# Mutating a nanobody against a CesT family chaperone

The target is a CesT family type III secretion system chaperone from Oxalobacteraceae, and the sequence used may be a single domain of it. The site is largely helical, with contributions from strands and loops, and mixes aromatic and aliphatic side chains with polar and charged ones.

Target sequence: MSNLQYTKLIEDFCADCGMDPALLMDGGPIGIDGVNFSLVFNESVDPDLLFIYCVFGEIEAGKGLEVYRNLLKTNMYLYDGAGPVFTLCSLTGRVILARHCRLDQLGVKELSEILTTDTTQAKTWQAEYLTLVAQ

Starting binder, a 117-residue nanobody: QVQLVESGGGLVQAGGSLRLSCAASGITFYYAVLAWYRQDPGKQRALVARIEITLRTEYDDSVKGRFTISRDNAKNTVHLQMNSLKPEDTAVYYCNAYVPLYDREYWGQGTQVTVSS

This is the structural model for those sequences.
Amino acid sequence: MSNLQYTKLIEDFCADCGMDPALLMDGGPIGIDGVNFSLVFNESVDPDLLFIYCVFGEIEAGKGLEVYRNLLKTNMYLYDGAGPVFTLCSLTGRVILARHCRLDQLGVKELSEILTTDTTQAKTWQAEYLTLVAQ
Amino acid sequence: QVQLVESGGGLVQAGGSLRLSCAASGITFYYAVLAWYRQDPGKQRALVARIEITLRTEYDDSVKGRFTISRDNAKNTVHLQMNSLKPEDTAVYYCNAYVPLYDREYWGQGTQVTVSS
Repeated sequence: MSNLQYTKLIEDFCADCGMDPALLMDGGPIGIDGVNFSLVFNESVDPDLLFIYCVFGEIEAGKGLEVYRNLLKTNMYLYDGAGPVFTLCSLTGRVILARHCRLDQLGVKELSEILTTDTTQAKTWQAEYLTLVAQ
Repeated sequence: QVQLVESGGGLVQAGGSLRLSCAASGITFYYAVLAWYRQDPGKQRALVARIEITLRTEYDDSVKGRFTISRDNAKNTVHLQMNSLKPEDTAVYYCNAYVPLYDREYWGQGTQVTVSS
């Protein structure tokens, strides 16, 4: 049932936006207005959840101290046991916003709203980061 | 380029109600802590109500039960419903947004609330 919910969601979302579902089913990246996401379902982790990873961007080596401090501060404001968390990709060091959503509460409309919202926030953060490091 | 614009202030009789609104441009409220402050002449701004990203709220003791803060992230607005107004509520009210992601605080220009006897 949970795998069917995931599969149907991805198929319906891809039909709505004109994408090949096979590109998303293995957590392959999806780009929205220059912001990359991965949609990950792993029944062994939780059969009821979809994990959504949003790439906010890279931090230039040696210029991250204040940025990482602000990410940690933001995580404190986001914490409610269910909210998203900022982290670093272990392989690339990129800033990632990680969230989970219940599949039984997540349709195409809700998924599209999350992706749009996180895209806007990522682009705003990128603009603020570029301003900070240029000083 | 970030702008917060308050509206809904004005003159009202004691016991009446007002709804303050604050609309933002140049920033999205999704990851902002939002608040309303008041300022009396010659004093520092004081917190009236705050709503966190998680929707938890905090109120000054003098307004609990009478004022309600709410947010609409999709419309990029925050509101203060002010009921059972008293002359002591007379002040300039300011919209405030704090974005911890890049440690920035933004203020509106303020809106006058005047409560007559």

Numbering runs sequentially along each chain and follows no antibody scheme. All structures and binding effects here are computed, and only experiments could confirm them.

In the starting model, Y31 in the binder's CDR1 loop lies against target L78, F86, L97 and Q121, while CDR2 meets target L78 and D80. CDR3 covers target K73, T74 and Y77 and extends to W125 and E128. Each candidate is made from, and compared with, the baseline, meaning the best design so far.

Candidate 1. It seems from the prediction that the R56F variant binds far less strongly than the baseline. Binder R56, in CDR2, only grazes the target loop residues Y79 and D80, yet with phenylalanine there the binder cannot be placed reliably. Losing a positive charge near D80 may matter, but such light contacts do not explain so large a drop. R56 stays.

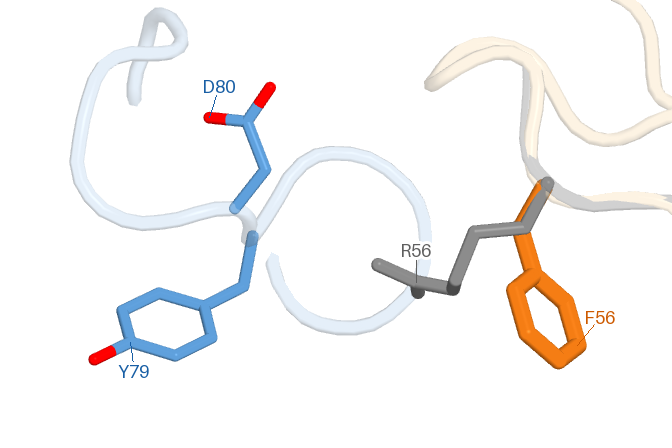
R56F laid onto the baseline pose, with the old side chain gray, the new one orange, and target Y79 and D80 blue. Each close-up shows one of several predicted models, with close polar atoms joined by dashes; some don't hold up in repeat predictions, and the text doesn't count them.

Candidate 2. Modelling I27L suggests essentially unchanged binding. Neither isoleucine nor leucine at this CDR1 position keeps a lasting contact with the target, which probably explains why exchanging the two isomers matters little. The baseline is retained.

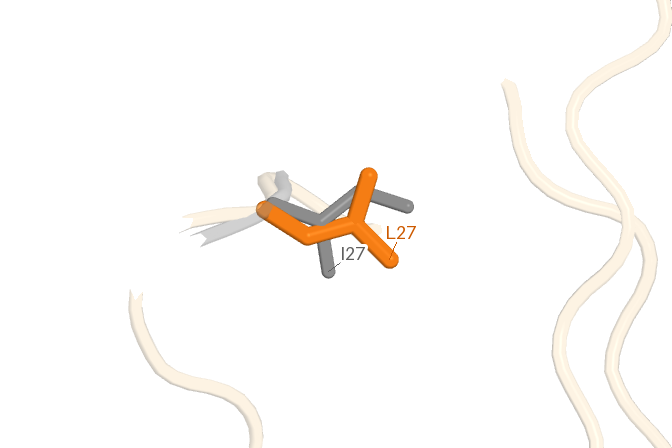
I27L, with no target residue near enough to be drawn.

Candidate 3. L101I is flagged for a predicted loss of affinity. Binder L101, in CDR3, nestles against target T74, F86, Q121 and W125 and makes a backbone hydrogen bond to T74. The isoleucine variant yields no dependable binding geometry. Isoleucine is just as hydrophobic but branches nearer the backbone, so this spot appears to select for shape. The mutation is dropped.

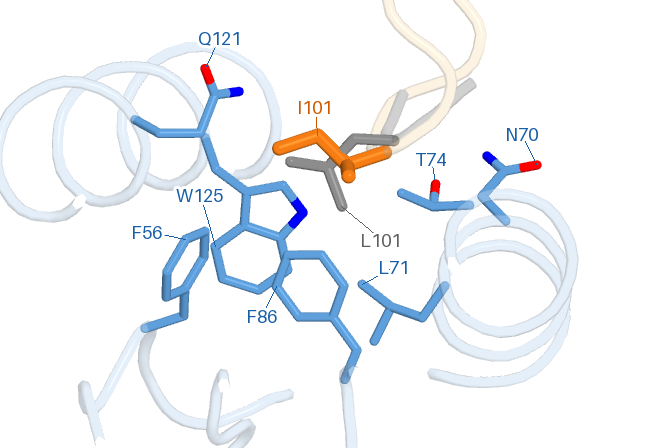
L101I among target F56, L71, T74, F86, Q121 and W125.

Candidate 4. Introduced into this binder, R56K is predicted to be neutral for binding. Lysine gives up arginine's faint touch on target Y79 and D80 and finds no steady partner. Set beside R56F, this suggests that a flexible, positively charged side chain matters more here than those particular contacts. The baseline keeps arginine.

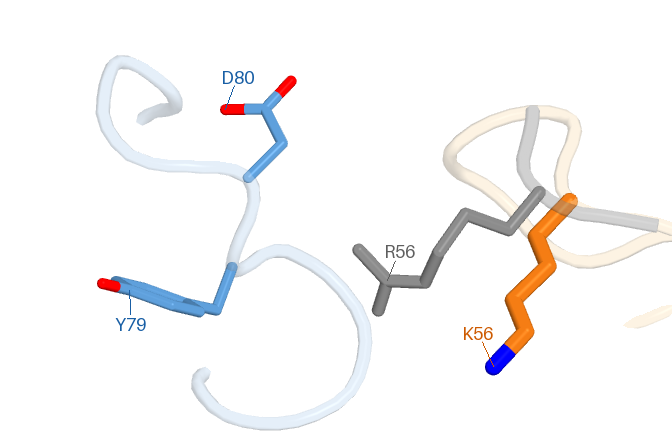
R56K beside target Y79 and D80.

Candidate 5. For Y31R/Y98L/P100G/D103E, the computed verdict is strongly detrimental. In the baseline, binder Y31 rests on a largely hydrophobic patch and hydrogen bonds to target R99 and D118. Binder Y98 and P100 lean on target Y77, while Y98 and D103 engage target K73 through a hydrogen bond and a salt bridge, respectively. The variant has no trustworthy pose and is discarded. Arginine may bring charge onto a nonpolar surface and glycine may loosen CDR3, but no single mutation can be blamed.

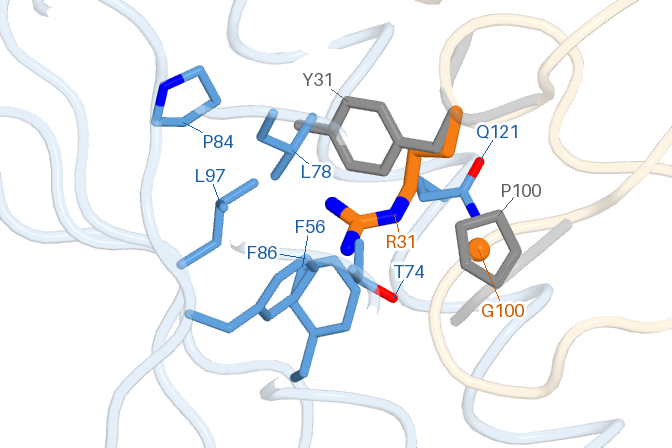
Y31R and P100G laid onto the baseline pose, near target T74, L78, F86, L97 and Q121.

Candidate 6. The Y31L/V33F/L101F/Y106E variant appears, by computation, to bind much more weakly than the baseline. Binder Y31 and L101 originally share target F86 and Q121, V33 sits against target Y77, and Y106 brushes target E128. No convincing complex emerges afterwards. The phenylalanines could crowd the interface and the glutamate could repel E128, although these effects cannot be separated. None of the mutations is kept.

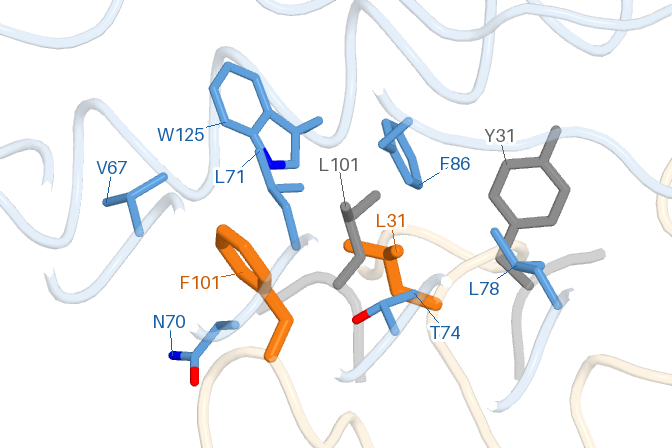
L101F and Y31L with target L71, T74, L78, F86 and W125.

Candidate 7. Modelling Y30F/I53V/T54Y/P100V suggests far poorer binding. Beforehand, binder Y30 touches target T117, I53 and T54 meet target L78, and P100 lies on target T74 and Y77. The variant's placement is too uncertain to read new contacts from. Tyrosine may be too bulky at position 54, or CDR3 may need the rigidity of proline. The baseline stands.

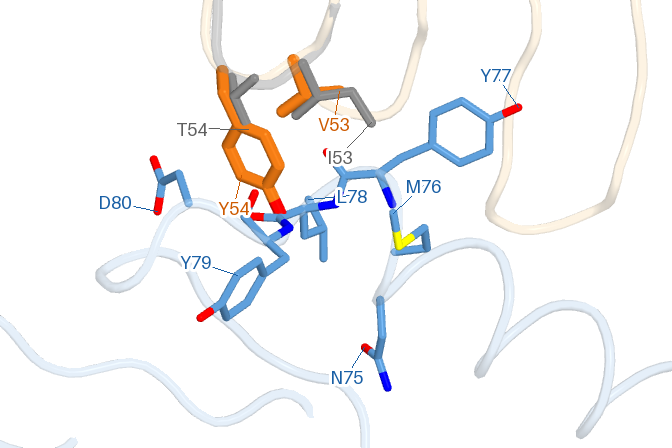
T54Y and I53V laid onto the baseline pose, beside target Y77, L78, Y79 and D80.

Candidate 8. Y102L registers as making little difference to predicted affinity. In CDR3, tyrosine contacts target T124 and E128, whereas leucine contacts W125 and E128. Meanwhile, binder L101 stops packing against target T74. The new hydrophobic contact may roughly offset what is lost, and the mutation is not adopted.

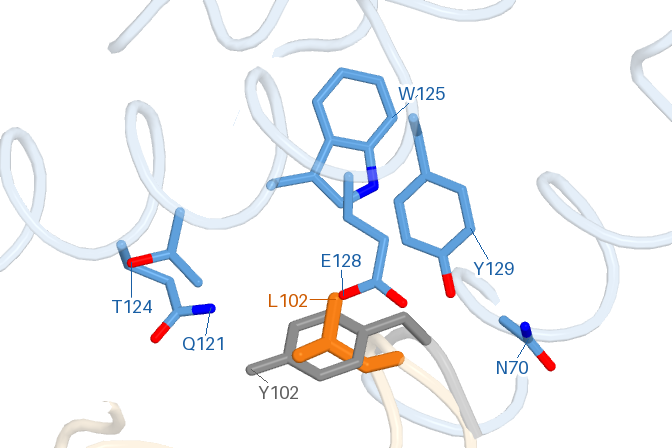
Y102L with target T124, W125, E128 and Y129.

Candidate 9. Introduced together, I27L/T28L/Y30H/I53M are a predicted improvement for binding. Where binder T28 touched target T120, L28 lies against Q121, T124 and W125, a helical surface whose tryptophan should suit a larger nonpolar side chain. Binder H30 keeps the contact with target T117 and adds packing and hydrogen bonds to Q121, whose amide is a natural polar partner. The flexible M53 reaches target Y77 as well as L78, while L27 only skims target T124.

Elsewhere, binder E52 gains target Y77, binder L101 gains target L71, and binder Y102 trades target T124 for W125. The hydrogen bond from Y31 to target R99 and the salt bridge from R104 to target E128 disappear. Broader packing plausibly outweighs these losses, but the credit belongs to the set, since only I27L has been tried alone, to no clear effect. All four mutations enter the baseline.

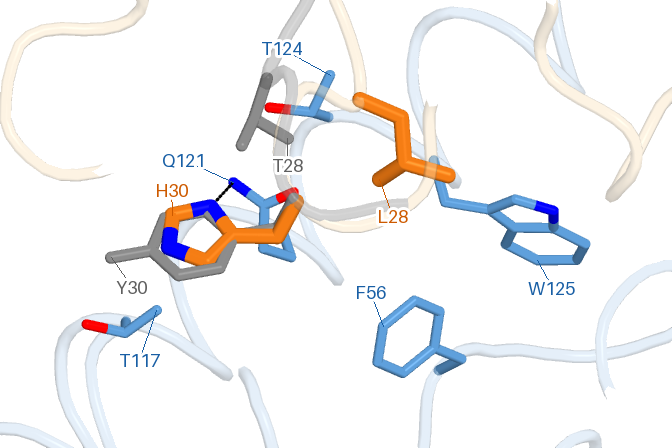
T28L and Y30H, with the old binder laid onto the new pose, near target T117, Q121, T124 and W125.

Candidate 10. The computed verdict on Y31L/M53I/Y102I/D103N is detrimental. Binder residue 31 keeps target F86 and picks up F56, but lets go of L78, L97 and Q121. Residue 53 loses target Y77, as does binder E52, and residue 102 loses target W125 and L132. At position 103, neutral asparagine turns the salt bridge with target K73 into a hydrogen bond. Binder H30 also loses its backbone hydrogen bond to target Q121. This general thinning of the interface is the likely cause, and the set is rejected.

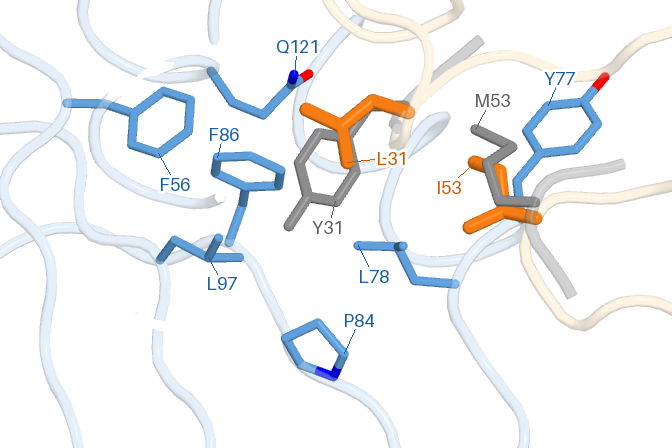
Y31L and M53I with target F56, Y77, L78, F86, L97 and Q121.

Candidate 11. It seems from the model that T54P/P100G/L101F/Y102F binds far less strongly than the baseline. The replaced residues span the site, from binder T54 on target L78 and D80 to binder Y102 on target W125, E128 and L132. The variant finds no reliable orientation and is set aside. P100G and L101F have each appeared in another heavily penalized set, which hints that this stretch of CDR3 needs both stiffness and a precise fit, though neither is tested alone.

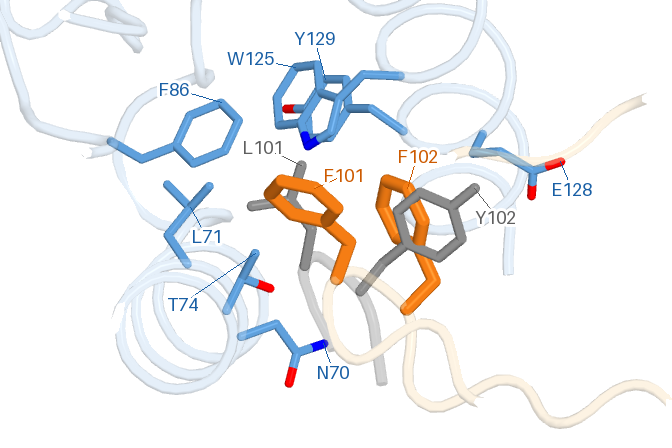
L101F and Y102F with target L71, T74, F86, W125, E128 and Y129.

Candidate 12. Modelling R104H suggests better binding. In this baseline, binder R104 no longer pairs with target E128 and rests on target L132, as does the histidine that replaces it. Elsewhere, binder Y31 gains contact with target F56. A compact, mostly uncharged ring may suit a leucine neighbor better than arginine does, but the contacts explain the gain only in part. H104 is carried forward.

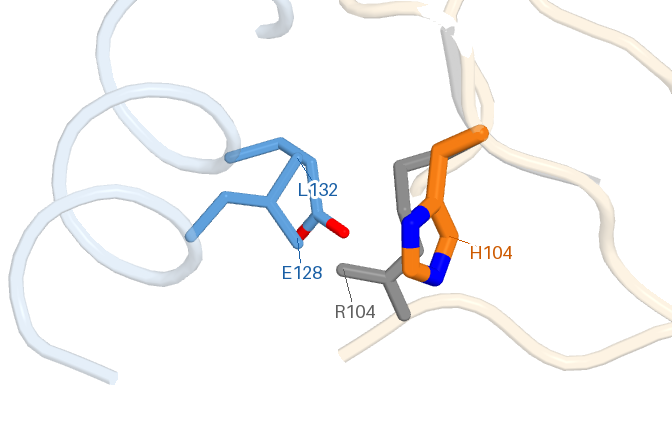
R104H beside target E128 and L132.

Candidate 13. Y98G draws a flag for lower predicted affinity. The ring of binder Y98 lies against target Y77, and glycine, lacking a side chain, holds no lasting contact. The salt bridge from binder D103 to target K73 also goes, along with a hydrogen bond that binder R56 makes in this baseline to the backbone of target Y79. The tyrosine may therefore help position the surrounding loops, and it stays.

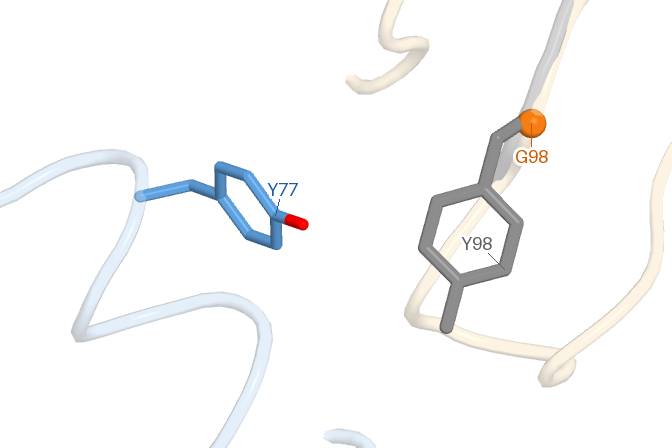
Y98G next to target Y77.

Candidate 14. Introduced into the current baseline, Y102L is a predicted improvement for binding. Leucine keeps tyrosine's contacts with target W125, E128 and L132 and adds Y129. Binder H30 regains a hydrogen bond to target Q121, while binder Y31 and Y98 lose their packing on target F56 and Y77, respectively. The same mutation was neutral in candidate 8, so the changes adopted since then presumably let leucine settle more fully against this mostly hydrophobic helical surface. L102 joins the baseline.

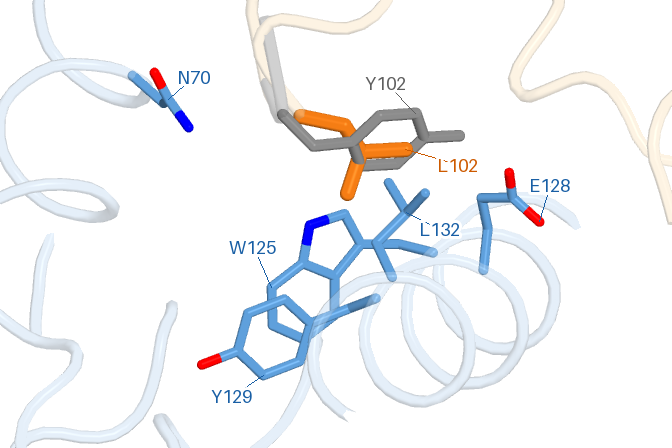
Y102L with target W125, E128, Y129 and L132.

Candidate 15. For D103S, the computed verdict is inconsequential. Serine gives up the salt bridge with target K73 and only brushes K73 and N70. However, binder Y98 recovers its packing on target Y77, and binder L101 gains a backbone hydrogen bond to target N70. These gains may compensate for the lost charge pair. The baseline keeps D103.

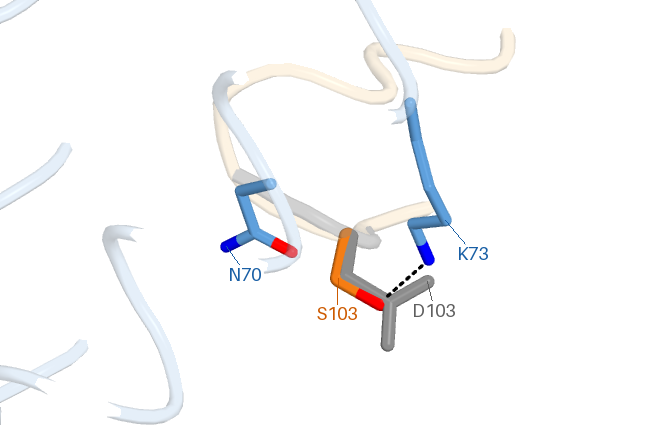
D103S beside target N70 and K73.

The best design overall is candidate 14, which carries I27L/T28L/Y30H/I53M/Y102L/R104H. It is predicted to bind far better than the starting nanobody, and its interface is modelled with confidence.

Final sequence: QVQLVESGGGLVQAGGSLRLSCAASGLLFHYAVLAWYRQDPGKQRALVARIEMTLRTEYDDSVKGRFTISRDNAKNTVHLQMNSLKPEDTAVYYCNAYVPLLDHEYWGQGTQVTVSS

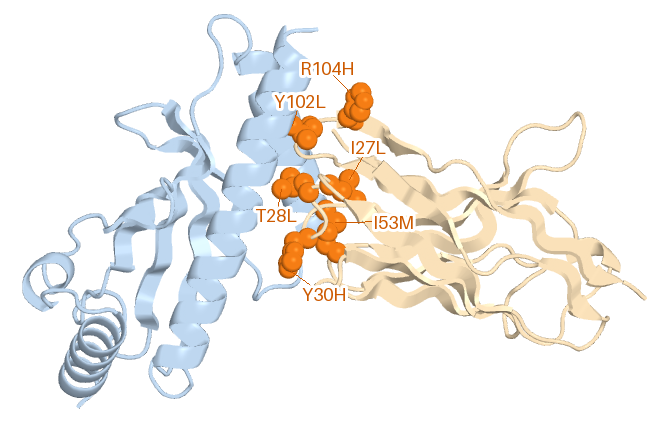
The final complex, with the target pale blue, the binder pale orange, and side chains that differ from the start as orange spheres.

Against this target, the predictions favor closely fitted hydrophobic packing, led by CDR3. Leucine at binder position 101 meets target F56, L71, T74, F86 and W125, and even isoleucine is a poor substitute. Leucine at 102 and histidine at 104 suit the helical surface around target L132, although the benefit of L102 depends on the rest of the binder. Tyrosine at 98 is preferred to glycine. The modelled interface also benefits from the set containing L28, H30 and M53, which adds packing on target W125 and Y77 and hydrogen bonds to Q121.

The predictions also favor keeping the aromatic Y31 over target L78 and F86 and the rigid P100 against target T74 and Y77, though both are changed only in combinations. Salt bridges look less decisive, since binder position 103 accepts serine and the pairing of R104 with target E128 is lost in a set that improves the design. Position 56 accepts arginine or lysine in the starting binder. The changes to avoid are phenylalanine at 56, isoleucine at 101, glycine at 98, and combinations that replace Y31, P100 or L101.